# Mutational analysis of a minibinder against a tegumental protein

The target is a tegumental protein, or possibly one domain of it. Its binding site comprises a set of β-strands, a neighbouring helix and the surrounding loops.

Target sequence: MSRSEVEVLKSDMPTEMKNFIIDQVDDTLREYNADSSRPIKLESLVTQLGRTLKQRYEGVWQVVILTGSYSAFSAYTPERLFHFKFGRFVVLVWQSSTY

Starting sequence of the 94-residue minibinder: SYSVEDLIKILMLISKKYEVGAALFADDEAVLKIEVENKSGDELYIFLRLKDNKLYIAEKYVDEYDEEDFEEVESSEELLELALEKIKEFLEEN

The predicted pose of the binder on its target:
Amino acid sequence: MSRSEVEVLKSDMPTEMKNFIIDQVDDTLREYNADSSRPIKLESLVTQLGRTLKQRYEGVWQVVILTGSYSAFSAYTPERLFHFKFGRFVVLVWQSSTY
Amino acid sequence: SYSVEDLIKILMLISKKYEVGAALFADDEAVLKIEVENKSGDELYIFLRLKDNKLYIAEKYVDEYDEEDFEEVESSEELLELALEKIKEFLEEN
Repeated sequence: MSRSEVEVLKSDMPTEMKNFIIDQVDDTLREYNADSSRPIKLESLVTQLGRTLKQRYEGVWQVVILTGSYSAFSAYTPERLFHFKFGRFVVLVWQSSTY
Repeated sequence: SYSVEDLIKILMLISKKYEVGAALFADDEAVLKIEVENKSGDELYIFLRLKDNKLYIAEKYVDEYDEEDFEEVESSEELLELALEKIKEFLEEN
């Protein structure tokens, strides 16, 4: 598995958790990075990633996947923020306060 | 005119006030799904959509929507107010 398509923008998250998120994103999006004209349905990925994070790590999660511009968030649970680019996609994942 | 950043700002403001799950995707249109769980375990789903420079809201109790579920909203400020009102009412009923 190549990580050359990942550019970390901001990271405050354990390495195992980051690798899990990258693997989920890579499994779905790698072929679309090779061909930007190919239509893609991000809704299923975003929904599944949020659901999987809740099941695996518990808590309440926010997942943003988009093409184009983005603004940063500053309110998150410590060790639960990961903001990165995967090719032309910008991915932002964080956990809000759980308790 | 509106952009995906308006939806991100709405998410940020909602998440400061309520503990919500969220999923946002943006390609040729943008949809923000907000998930709220009450203490009884019931779930509210609010979908906010930006399409063709127009804003829409849908209120659902399942993690699915259809085109007819959406109602147009005239501004991002109104969209935020409606979303907050729906969350407040849902949490106060339970």

All structures and binding outcomes here are computed, not measured. Each variant carries mutations in the binder and is compared with its parent, the best design up to that point.

## 1. V4A+L24Y

V4, on the binder's first helix, grazes target L66. L24, on its first strand, pairs with the backbone of target V63 and I65 and rests against V64. In summary, the prediction is a setback. No reliable complex emerges, possibly because tyrosine is too bulky beside V64, although V4A may contribute.

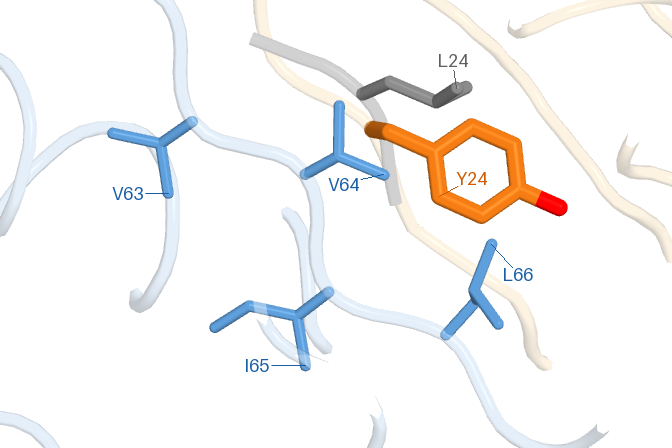
L24Y beside target V63, V64, I65 and L66, with the old side chain gray, the new one orange and target residues blue. Here and below, any dashes link polar atoms that lie close in one sampled model; the text counts only contacts that most of the models share.

## 2. A23Y

A23, on the first strand, touches V46 of the target helix. The verdict is greatly improved predicted binding, and this variant becomes the parent. Y23 reaches target V46, G50 and V63, while binder S15 gains contact with target Q62. The ring probably fills space between helix and strand, where glycine's lack of a side chain leaves room.

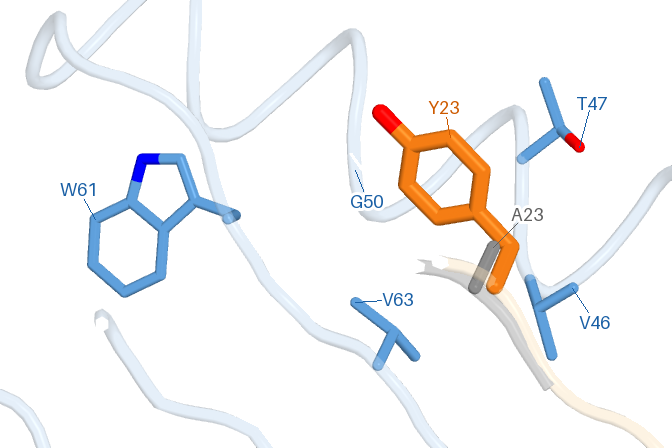
A23Y among target V46, T47, G50, W61 and V63.

## 3. L24R+K33Y

L24 lies against target V64, and K33, on the second strand, hydrogen-bonds to target T47. Predicted affinity declines sharply from the parent. The binder cannot be placed confidently. Burying a charge against valine is a plausible cause, though K33Y is not tested separately.

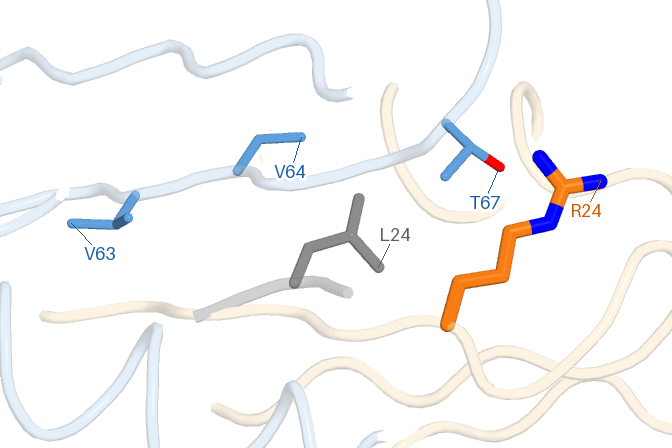
L24R, overlaid on the parent's pose, near target V63, V64 and T67.

## 4. G21P

G21, on the first strand, only brushes target V60 and W61. The computed result is a setback. Proline contacts V60, but binder A22 loses its backbone bond to target W61, and polar links to target E43 and K54 disappear. Despite some new contacts elsewhere, proline's constrained backbone probably distorts the strand pairing.

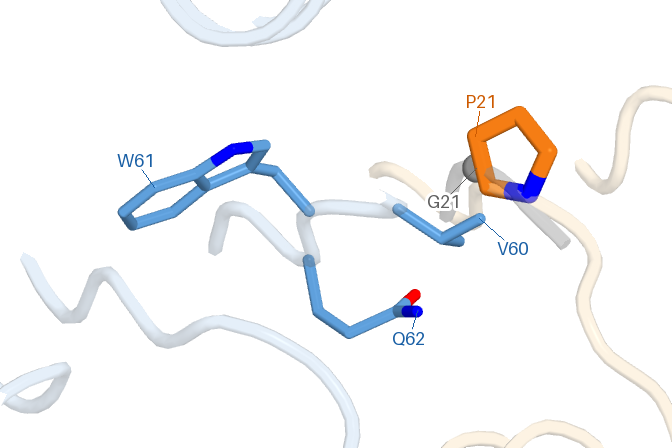
G21P beside target V60, W61 and Q62.

## 5. E5D+M12G+L24D

On the first helix, E5 contacts target Y70, and M12 contacts target F73, S74 and W94. L24 covers target V64. The verdict is much weaker predicted binding, with no dependable pose. Aspartate may be poorly tolerated against V64, while glycine could both remove packing and loosen the helix.

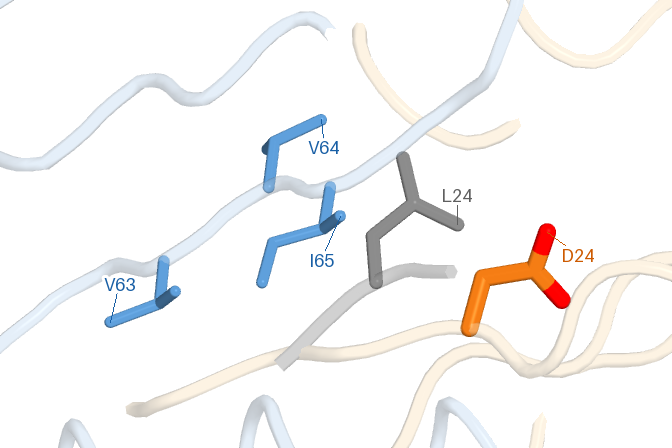
L24D, overlaid on the parent's pose, near target V63, V64 and I65.

## 6. L11Y+K16L+Y23V

In the first helix, L11 meets target Q62 and W94, and K16 skims the target's C-terminus. Y23 spans target V46, G50 and V63. Modelled affinity falls far below the parent's. The binding mode is uncertain, but valine probably lacks the ring's reach, and Y11 may crowd its neighbours.

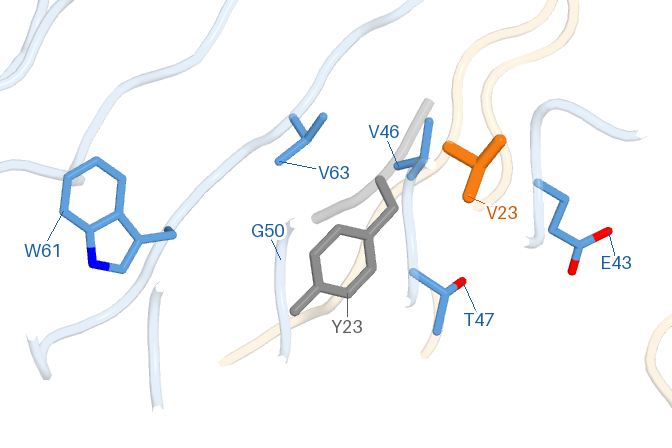
Y23V with target V46, G50 and V63.

## 7. K16G+A22N+Y23S

K16 has little contact, whereas A22 pairs with the backbone of target W61 and V63 and touches Q62, and Y23 leans on the target helix. In summary, this is a large predicted setback. No trustworthy complex is available to explain it, though losing the ring is again a likely contributor.

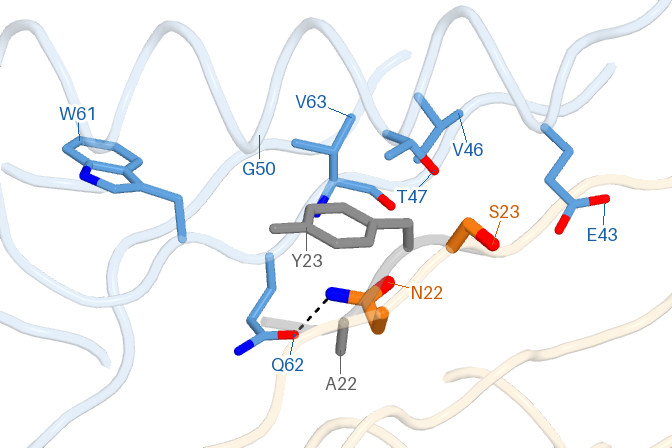
Y23S and A22N near target V46, G50, W61, Q62 and V63.

## 8. L11A+Y23A+L24F

L11 contacts target Q62 and W94, Y23 sits between the target's helix and strand, and L24 meets target V64. The verdict is greatly reduced predicted binding. The binder has no well-defined placement. The alanines presumably remove hydrophobic packing, and phenylalanine may fit poorly where leucine sat.

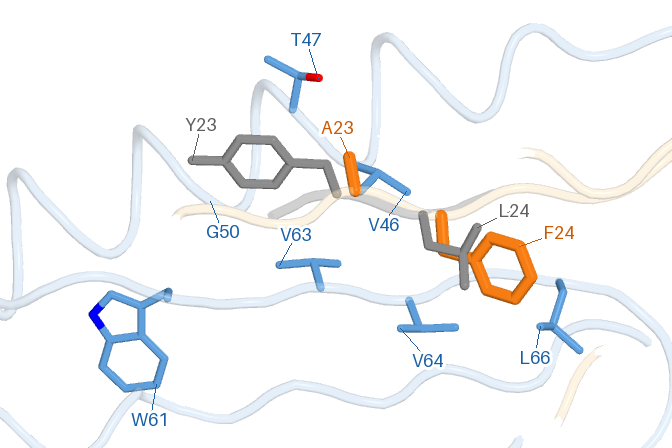
L24F and Y23A near target V46, G50, V63, V64 and L66.

## 9. V4Y+M12N

V4 makes no stable target contact in the parent, while M12 lies against target F73, S74 and W94. Predicted affinity improves, and both mutations are carried forward. Y4 rests on target L66 and hydrogen-bonds to the S69 backbone. Binder N12 bonds to target S74, and binder D27 to target T67. Tyrosine's length and hydroxyl seem suited to bridging strand and loop, but either mutation could account for the gain.

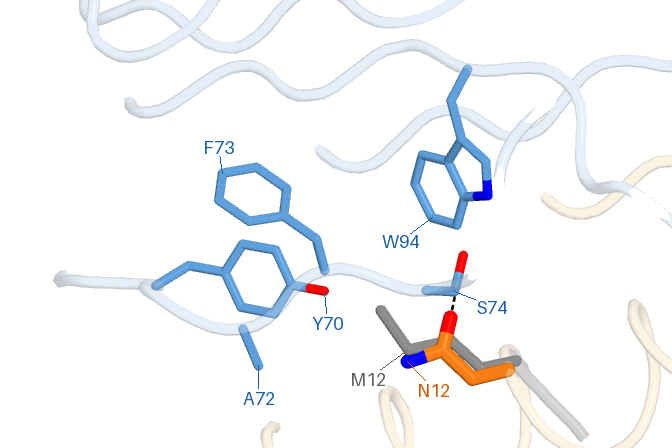
M12N among target Y70, F73, S74 and W94.

## 10. Y4R+V20A+Y23W

Y4 engages target L66 and S69, V20 makes a backbone hydrogen bond to target Q62, and Y23 covers target V46, G50 and V63. The prediction amounts to a severe setback. R4 bonds to the backbone of target T67 and S69 but leaves L66, and A20 loses its bond. W23 lies against target L42, E43 and V46, suggesting that the larger ring does not fit tyrosine's place.

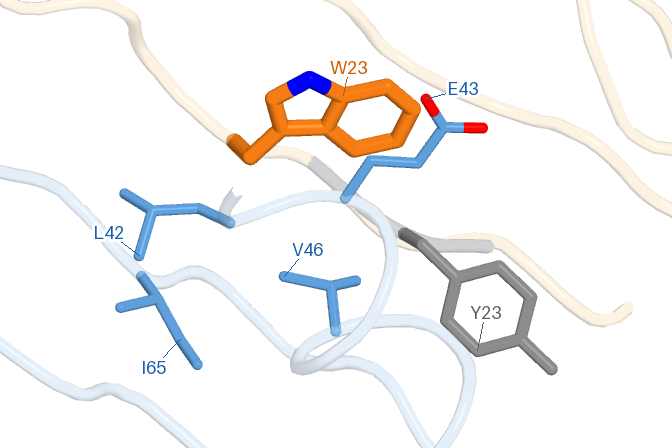
Y23W near target L42, E43, V46 and I65, with the parent overlaid on the new pose.

## 11. I8P+V20I+K33H

I8, in the first helix, touches target Y70, while V20 and K33 bond to target Q62 and T47, respectively. The verdict is reduced predicted binding. P8 and I20 keep their contacts, and H33 touches target T47 and bonds to target E43. However, binder N12 and S15 lose their interactions, consistent with proline disturbing the helix they share.

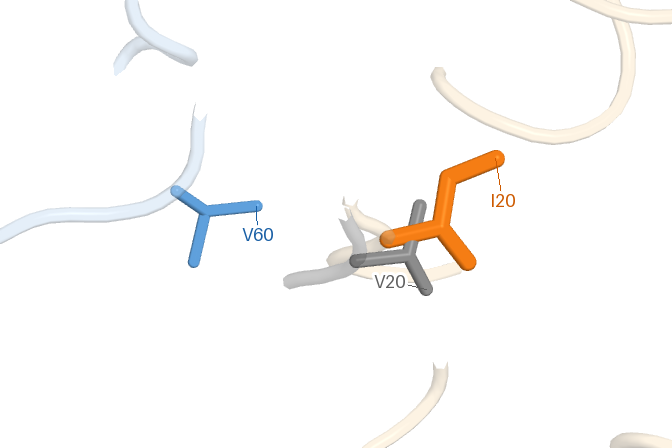
V20I beside target V60.

## 12. N12L+Y23H

N12 hydrogen-bonds to target S74, and Y23 occupies the space by target G50. Computed affinity declines steeply. L12 contacts target F73 and S74, and H23 keeps tyrosine's partners and adds T47, so local packing hardly explains the drop. Binder S15's lost contacts and the broken salt bridge from binder E37 to target K54 may reflect a wider shift.

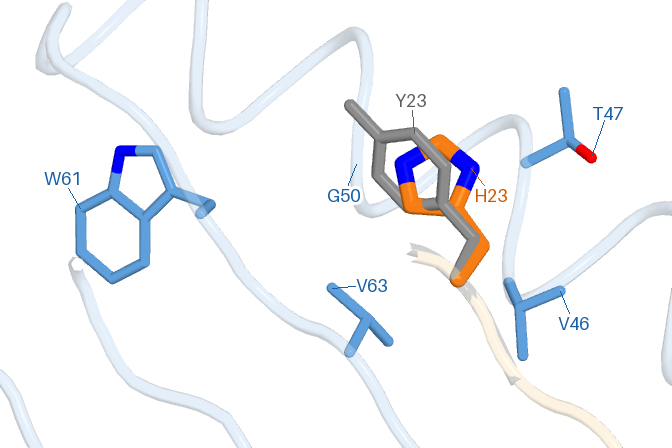
Y23H among target V46, T47, G50 and V63.

## 13. V20I+Y23S

V20 bonds through its backbone to target Q62, and Y23 reaches target V46, G50 and V63. In summary, the variant is a predicted setback. I20 preserves the bond, but S23 reaches only V46, and binder S15 again disengages. Serine probably leaves the ring's space unfilled.

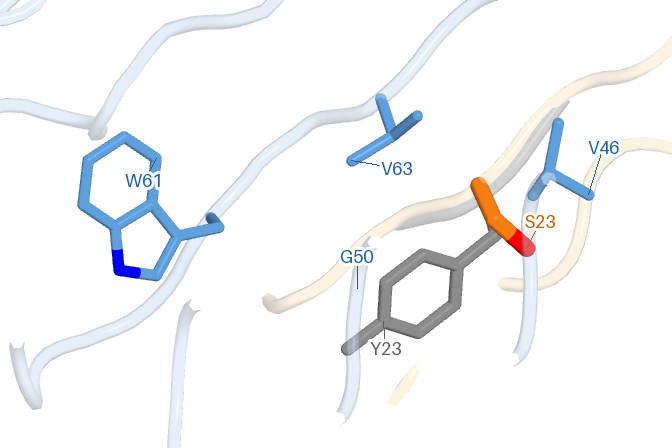
Y23S with target V46, G50, W61 and V63.

## 14. E19K+A22S+A26V

Loop residue E19 touches target V60. A22 pairs with target W61 and V63 and touches Q62, and A26 pairs with target I65 and T67. The verdict is improved predicted binding, and all three mutations enter the parent.

K19 stays on V60, while S22 keeps its pairing and hydrogen-bonds to Q62. V26 gives up the T67 bond and contacts target L66, as binder D27 moves from target T67 to I40 and the L42 backbone. A hydroxyl beside glutamine and a valine beside leucine are both plausible gains, but their effects are not separated.

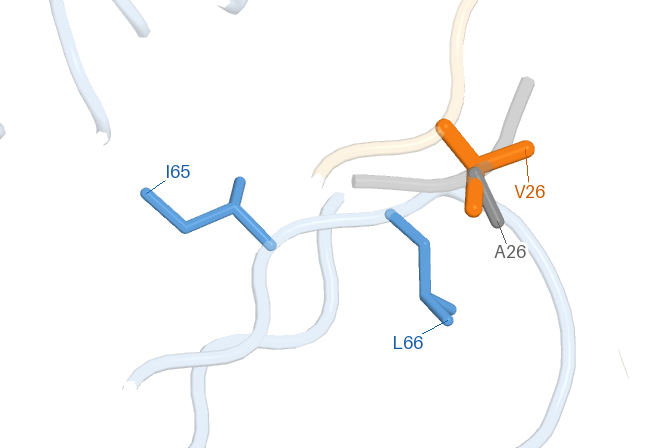
A26V beside target I65 and L66.

## 15. V20F+L24I+Y65S

V20 bonds to target Q62, L24 lies on target V64, and loop residue Y65 touches and hydrogen-bonds to target E43. Predicted affinity drops far below the parent's. F20 and I24 retain their contacts, but S65 makes no lasting one. Binder Y23 also loses target V63, and binder F25 loses target V46, so both the missing loop contact and a shifted strand may matter.

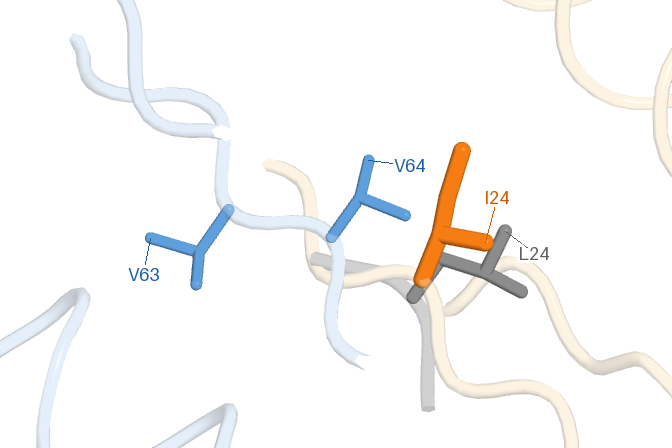
L24I beside target V63 and V64.

## 16. N12Y+D27W+E35Y

N12 now only grazes target Y70, F73 and W94. D27 engages target I40 and L42, and E35, on the second strand, forms a salt bridge with target K54. The computed outcome is a major setback. Y12 makes little contact, W27 turns to target S36, R38 and P39, and Y35 meets target V60. These aromatic contacts apparently cannot replace the lost hydrogen bond and charge pair.

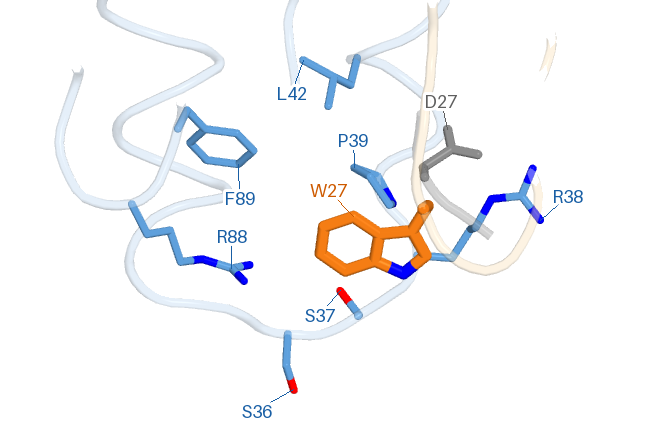
D27W near target S36, R38, P39 and L42.

## 17. S15D

S15, on the first helix, touches target Q62 and makes a backbone hydrogen bond with target S96. The verdict is reduced predicted binding. D15 bonds to both, but binder K19, S22 and D27 lose their links to target V60, W61 and L42, respectively. Accommodating a larger, charged group may pull the strand out of position.

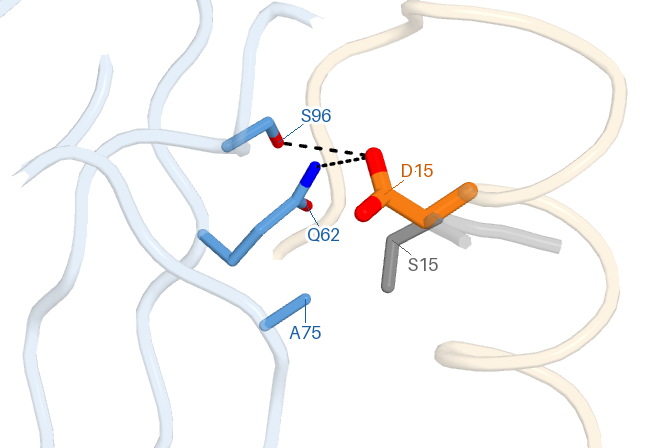
S15D among target Q62, A75 and S96.

## What the predictions favor

The best design is variant 14, which carries V4Y+M12N+E19K+A22S+Y23's founding mutation A23Y, together with A26V. It is predicted to bind far better than the starting design, with a confidently modelled interface.

Final sequence: SYSYEDLIKILNLISKKYKVGSYLFVDDEAVLKIEVENKSGDELYIFLRLKDNKLYIAEKYVDEYDEEDFEEVESSEELLELALEKIKEFLEEN

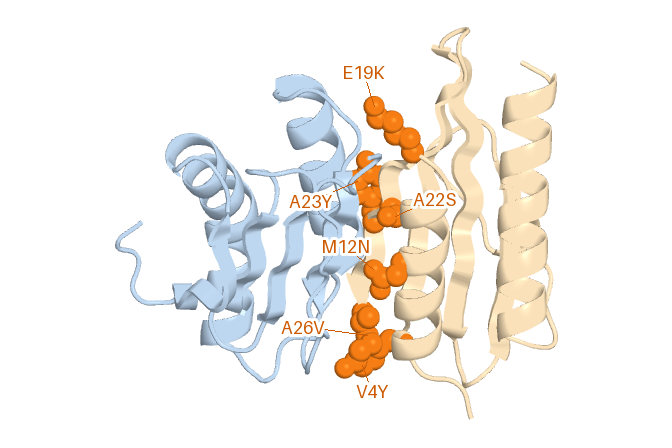
The final complex, with the target pale blue, the binder pale orange and side chains that differ from the start as orange spheres.

The predictions favor a binder strand whose positions 22, 24 and 26 pair with the backbone of target W61, V63 and I65. The clearest side-chain preference is tyrosine at binder position 23, against target V46, G50 and V63. Evidence from combined mutations supports a small residue at 22, leucine at 24 against target V64, and valine at 26 against target L66.

Around this strand, the favored helix places Y4, I8 and L11 on target L66, Y70 and W94, with a small, neutral serine at 15. Binder F25 covers nonpolar parts of the target helix, binder D27, K33 and Y65 supply hydrogen bonds, and acidic residues meet target R51 and K54.

The predictions disfavor proline at binder position 21 and aspartate at 15. Less certainly, because other mutations accompany them, they also disfavor replacing Y23, placing charged or aromatic residues at 24, introducing proline into the first helix, and removing the polar contacts at the rim.